Client: My target is a YCII-related domain-containing protein. The site combines helices, strands and nearby loops.

The target sequence: MRYLLMIYNCERAEPSDPGFAEALARVNAFADELRRRAVLVAGDPVQDVHTATTVAVRDGRTLITDGPFVETHEHLGGYYVLDCRDLDEALELAARCPLAETGTIEVRPLAHVPGVDHSPAGAV

My starting minibinder, 86 residues long: SREEQERLLDELEELRRRFKRSRDEEEKAEIRTEIGVVMAKLVPGITLFHVAMAFANAPTAEAMVEWLKRYLRQNGYDDLLRRLEQ

The predicted pose of the binder on its target:
Amino acid sequence: MRYLLMIYNCERAEPSDPGFAEALARVNAFADELRRRAVLVAGDPVQDVHTATTVAVRDGRTLITDGPFVETHEHLGGYYVLDCRDLDEALELAARCPLAETGTIEVRPLAHVPGVDHSPAGAV
Amino acid sequence: SREEQERLLDELEELRRRFKRSRDEEEKAEIRTEIGVVMAKLVPGITLFHVAMAFANAPTAEAMVEWLKRYLRQNGYDDLLRRLEQ
């Protein structure tokens, strides 16, 4: 079953910061775990919240607004889509993600819609 | 600075060679971490999260470099991309 992991309030560590290489080593170990389990479907970082644009269509008219749909102090920094056995595996992996220590991860099961291709966009 | 960028590009090339020669999975993981540090120093827009994605999707030094080339192209780092492709 596929799970969306939304990662908020990602710490912006600088390469000159003490412990930067150690933090990367932890990220590398997490990536090795995702590969060992063969669960990584997709994932990307997103640009800062100020680059967001919101689009709606009302009465056939396209409405374009600068910024995110919901204004909060906590901003989406990136995401994973994981294909796990169950929610327990998704939560275990989310808890092991180094980014969960400096930010917060929301885990949401993806809905399976009959007749819709659930393949990741880069699966071609 | 330009001099530091040239040093980082040279370091990246040496790390790629070291990875190709390695037969030790622990050493390969260490080299990937070193590549991630070089990428973050080379490109100010690359964060810890970007490196996390590179590690997840790119288990080899060459795959990480291809990820970096895609990032540079998508984010308008044309001069650095040309130098990396040489």

Consultant: Every structure and binding verdict here comes from computed predictions, not measurements.

Client: Binder V51, in helix 3, touches target L24. After V51I, is the binder predicted to bind more or less avidly?

Consultant: More avidly, it seems, so I51 is carried forward. It still touches target L24, and its extra carbon may fill that hydrophobic contact better.

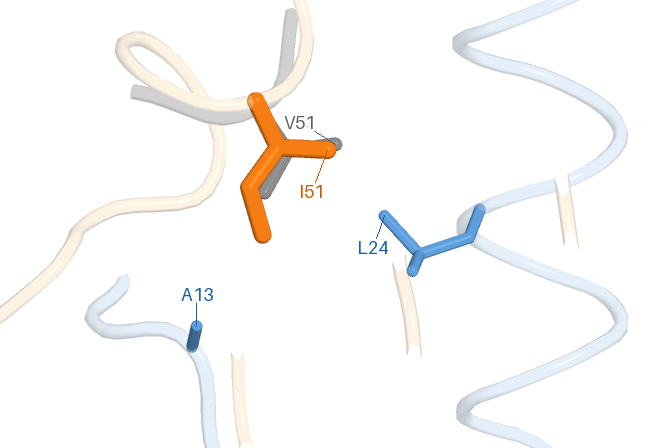
V51I is shown near target A13 and L24, with the old side chain gray, the new one orange and target residues blue. Throughout, dashed lines are the polar contacts of just the one model drawn; only those that persist from model to model count as bonds in the text.

Client: Binder A40 touches target F20, while binder F55 lies against target L24, V27 and N28, its backbone hydrogen-bonding to R35. Would A40Y with F55T be a predicted upgrade?

Consultant: No, a large downgrade. No reliable bound arrangement emerges, so contacts cannot explain it. Tyrosine may crowd the interface, or threonine may leave a gap.

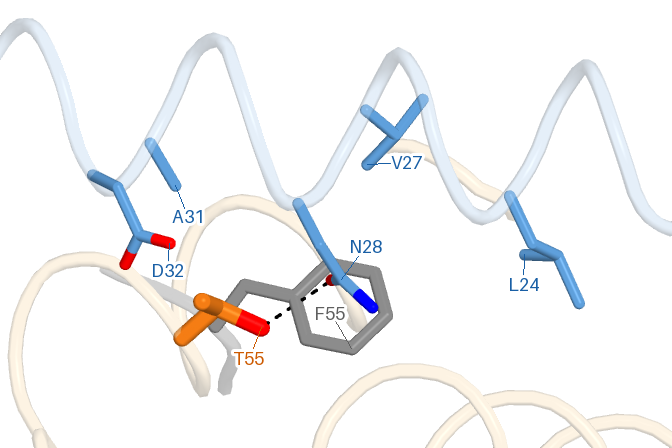
F55T is shown with target L24, V27 and N28.

Client: Is F55M alone, at that same patch, something I'd regret ordering?

Consultant: Probably; predicted binding gets far worse. Methionine keeps target V27 and N28 but loses L24 and the bond to R35. The broad ring seems to cover this helix better than a flexible chain.

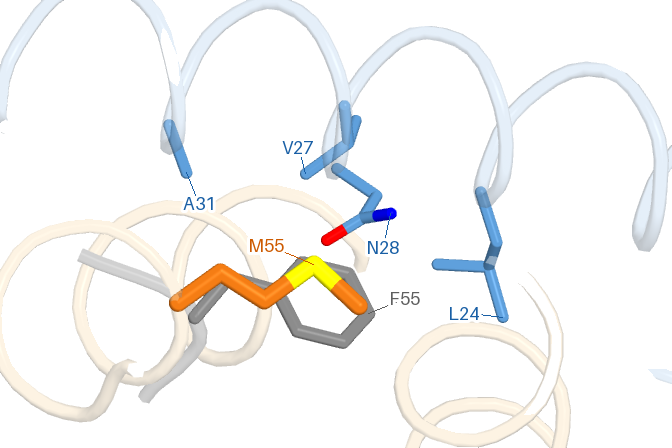
F55M appears beside target L24, V27 and N28.

Client: Binder T33 touches target L24 and A25 and hydrogen-bonds to N28. Binder A56 grazes target A31, R35 and L40. Can I order T33I with A56Q without worrying?

Consultant: No, binding is expected to drop. Binder I33 adds target A21, and binder Q56 settles against target A31 and L40. However, the bonds from binder positions 29 and 33 to target N28 vanish, as does binder R32's salt bridge to target D32. Those polar losses may outweigh the added packing.

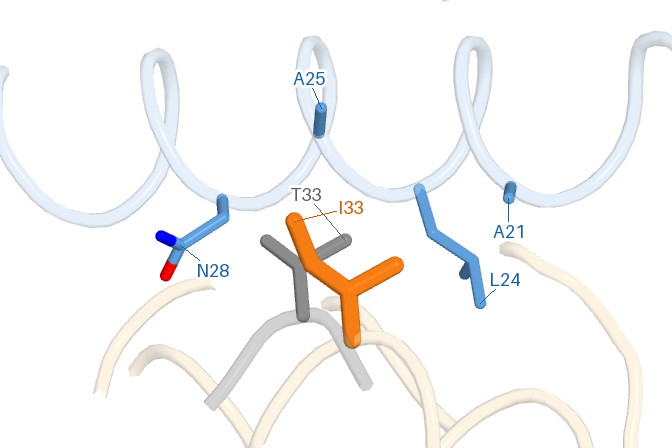
T33I is shown with target A21, L24, A25 and N28.

Client: Binder M53 touches target G43 and Y80, and binder A58, in a loop, has no steady partner. Is the M53F, A58G variant modelled as stronger than the best design so far?

Consultant: Yes, stronger in the prediction, and both replacements stay. Binder F53 spreads across the target's strands, adding D44, P45, G78 and Y79, while binder G58 only brushes target R35. The ring's coverage may help, though neither replacement is isolated.

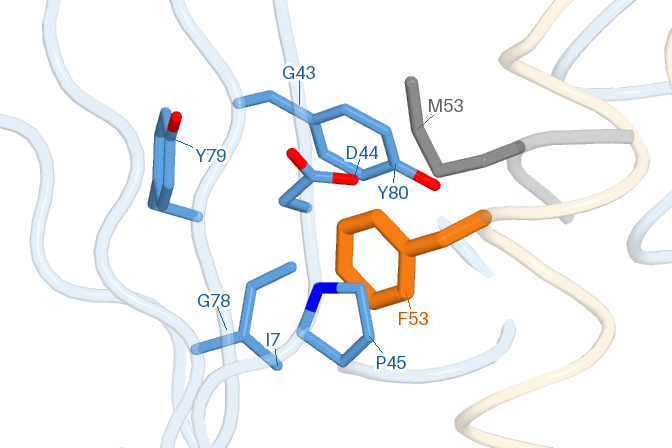
M53F is shown against target G43 to P45 and G78 to Y80.

Client: Binder P59 rests on target R35, and binder Q74 skims target Q47. So if I introduce P59A and Q74K, does predicted binding go down?

Consultant: Yes, it is predicted to drop. Binder A59 still meets target R35, and binder K74 has no lasting contact. The contacts explain little; perhaps proline's rigidity steadies its loop.

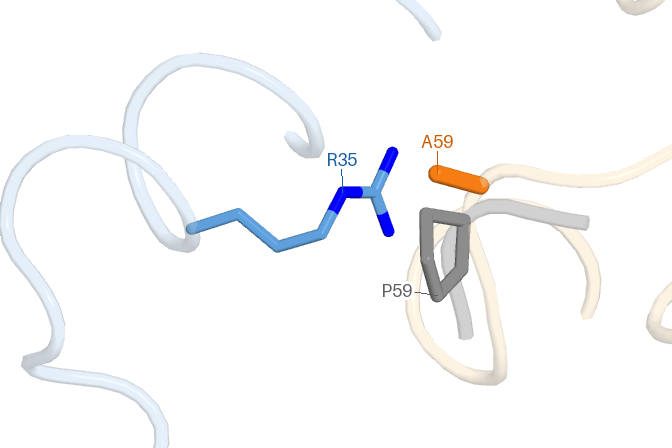
P59A appears next to target R35.

Client: Binder A52 only grazes target V27, Y80 and L99, and binder F53 covers the strands. After A52F and F53H, is modelled binding more or less avid?

Consultant: More avid, the prediction suggests, so both are kept. Binder F52 nestles among target V27, F30, A31, L34 and Y80, apparently filling a hydrophobic pocket between helix and strand. Binder H53 hydrogen-bonds to target D44 and the G43 backbone. Binder I46 and L48 also gain backbone bonds to target A13 and E11, respectively. This round alone cannot divide the credit.

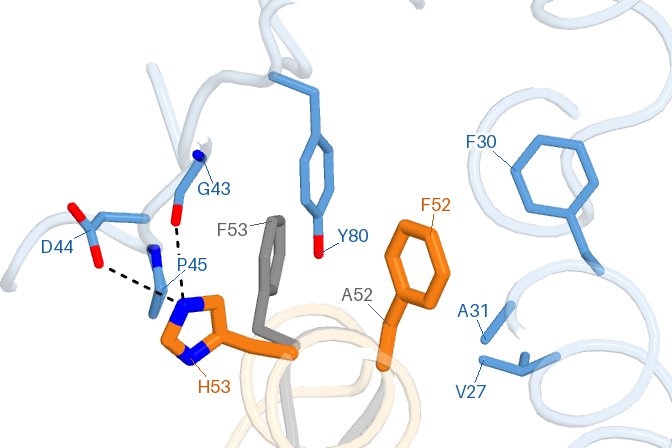
A52F and F53H are shown with target V27, F30, G43, D44 and Y80.

Client: Binder A29's backbone bonds to target N28, and binder L48 touches target A13 besides bonding to E11. Suppose someone swaps in A29V and L48E. Is that an upgrade?

Consultant: No, a large predicted downgrade. Binder V29 loses its bond. Binder E48 bonds to target A13's backbone but sits against F20 and L24, a greasy setting that probably disfavors a charge. Binder H53 also loses its bond to target D44. Either replacement could be responsible.

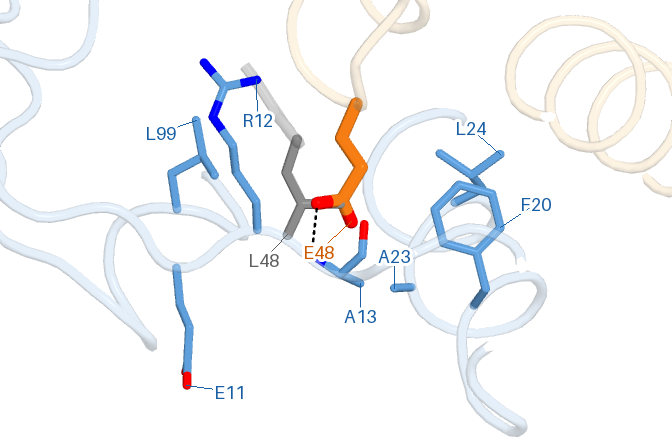
L48E appears among target E11, A13, F20 and L24.

Client: Binder V37 touches target F20 and A21. Binder F49 sits among target I7, C10, D44, P45, G78, Y79, Y80 and L99. Would I regret ordering V37L with F49L?

Consultant: Probably; computed binding gets worse. Binder L37 meets target P15, F20 and L24, while binder L49 loses target I7, C10, D44 and Y79. The backbone bonds to the target's loop also go. Leucine may lack reach at 49, or shift the fit at 37.

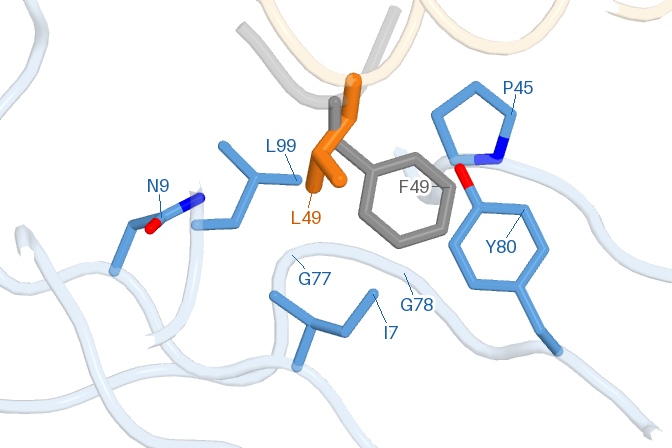
F49L is shown with target I7, P45, Y80 and L99.

Client: Binder F52 occupies the pocket by target F30 and L34. Can I order F52A without worrying?

Consultant: No, predicted binding falls sharply. Alanine scarcely reaches target V27, A31 and Y80. This lone replacement shows that the large side chain matters, probably by filling the pocket.

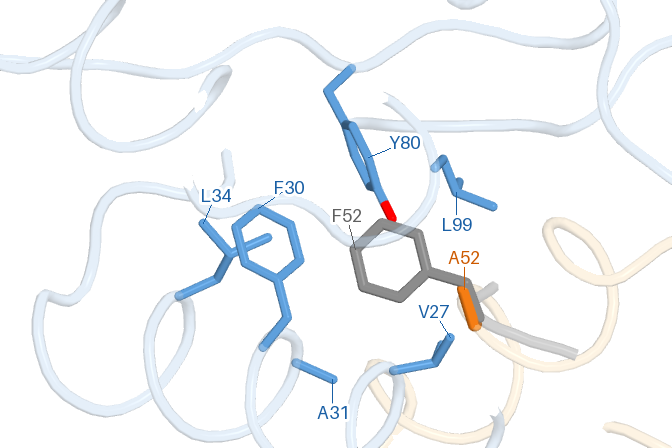
F52A is shown amid target V27, F30, L34 and Y80.

Client: Binder I46 and L48 pair with the target loop's backbone at A13 and E11. Is the I46M, L48M variant predicted to be stronger than the best design so far?

Consultant: Yes, stronger as modelled, and both carry forward. The backbone bonds persist, and binder M48 lies against target E11 and L24 as well as A13. A flexible, uncharged chain may suit this gap between loop and helix, though binder M46 could contribute too.

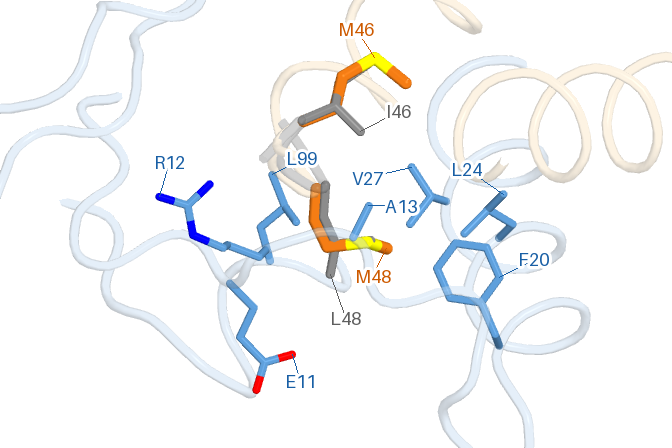
I46M and L48M appear with target E11, A13 and L24.

Client: Binder T33 and F55 both contact target L24 and N28. If I introduce T33H and F55D, does expected binding go down?

Consultant: Yes, it drops steeply in the prediction, with no dependable placement from which to read contacts. Aspartate plausibly suits the hydrophobic patch poorly, and histidine may be too bulky.

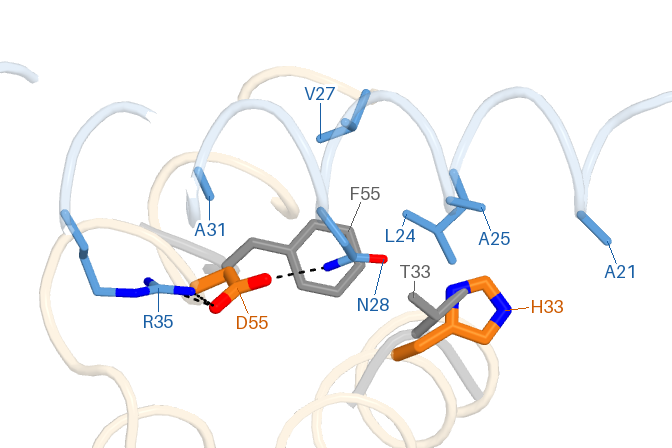
T33H and F55D are shown near target L24, A25, V27 and N28.

Client: Binder F49 lies on the strands, and binder H53 bonds to target G43 and D44. After F49Y and H53F, is predicted binding more or less avid?

Consultant: Less avid, by the prediction. Binder Y49 bonds to the backbones of target D44 and Y79 but leaves I7 and C10. Binder F53 keeps contact but cannot make histidine's hydrogen bonds. Either loss might account for it.

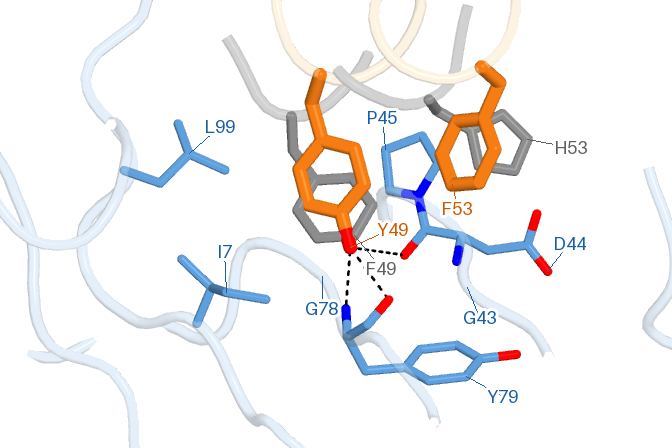
F49Y and H53F appear beside target I7, G43, D44 and Y79.

Client: With binder F49 on the strands and binder F52 in its pocket, suppose someone swaps in F49Y and F52A. Would that be an upgrade?

Consultant: No, a major downgrade in computed binding. Binder Y49 now bonds to target C10's backbone, binder A52 makes only glancing contact, and the backbone bonds to target E11 and A13 disappear. F52A is very costly alone, so the emptied pocket could suffice to explain this.

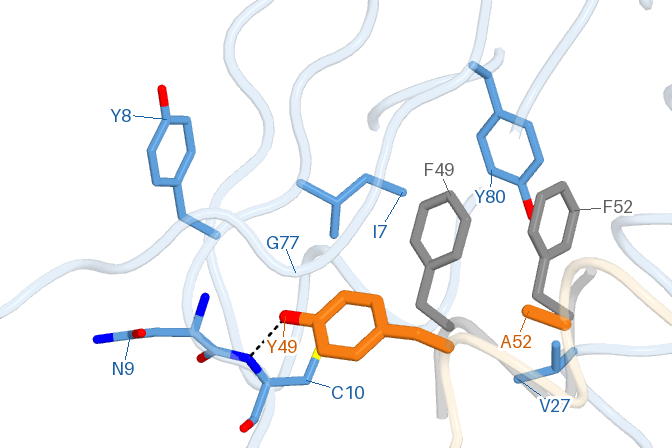
F49Y and F52A are shown with target I7, C10, V27 and Y80.

Client: Binder F49 reaches target I7 and C10 among its other partners, and binder I51 touches target A13 and L24. Would I regret ordering F49M with I51V?

Consultant: Not really; predicted binding is about unchanged, and the best design so far stands. Binder M49 retains target I7, C10, P45, G78 and Y80, while binder V51 keeps only target L24. Methionine's length may let it stand in for the ring.

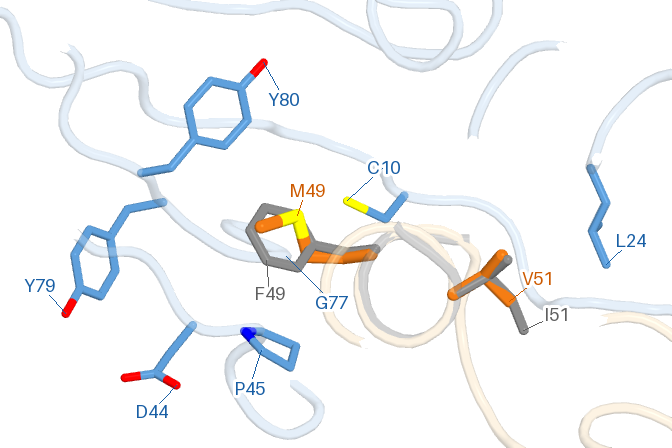
F49M and I51V appear with target C10, L24, P45 and Y80.

Client: Binder F52 spans its pocket from target V27 to Y80, and binder P59 rests on target R35. Can I order F52I with P59V without worrying?

Consultant: No, binding is expected to fall a long way. Binder I52 touches target V27, F30 and L99 but misses A31, L34 and Y80, while binder V59 keeps target R35. An underfilled pocket is plausible, though losing proline may also hurt.

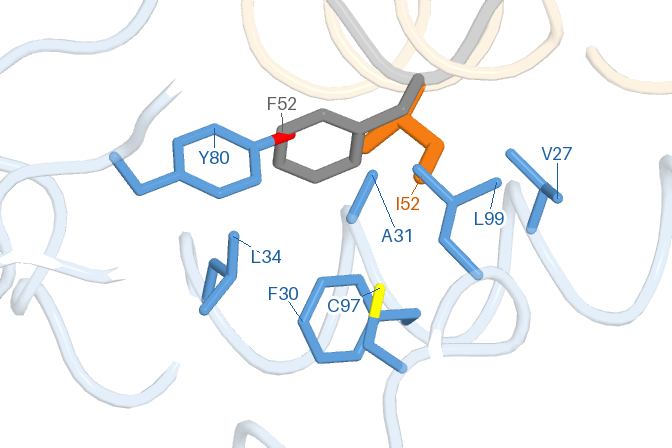
F52I is shown among target V27, F30, L34, Y80 and L99.

Client: Which design comes out best overall?

Consultant: The one carrying I46M, L48M, V51I, A52F, M53H and A58G. It is predicted to bind far better than the start, with a confidently modelled interface.

Its sequence: SREEQERLLDELEELRRRFKRSRDEEEKAEIRTEIGVVMAKLVPGMTMFHIFHAFANGPTAEAMVEWLKRYLRQNGYDDLLRRLEQ

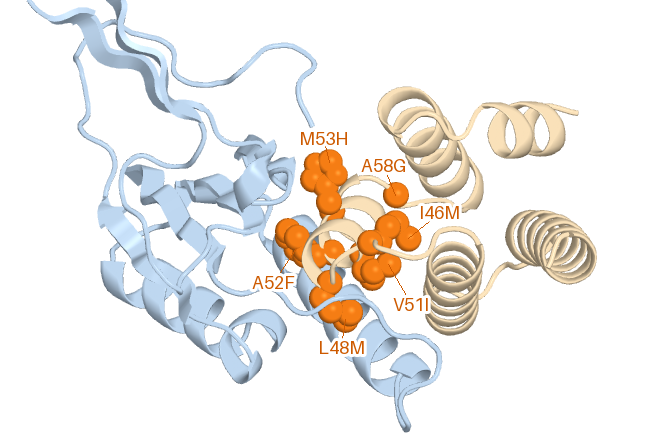
The final complex shows the target in pale blue and the binder in pale orange, with side chains that differ from the start as orange spheres.

Client: So what does this target want from a binder?

Consultant: The predictions favor large hydrophobic side chains along binder helix 3. The clearest cases are F52, in the pocket by target F30, L34 and Y80, and F55, over target L24 and V27. Binder position 49 seems to need the reach of phenylalanine or perhaps methionine, and isoleucine suits 51.

On the less certain evidence of paired replacements, they also favor uncharged binder M48 beside the target's loop, binder H53 bonding to target G43 and D44, binder T33 bonding to target N28, and proline at binder position 59. They argue against shrinking binder residues 52 or 55, putting acidic side chains at 48 or 55, and trading the polar contacts around target N28 for bulk.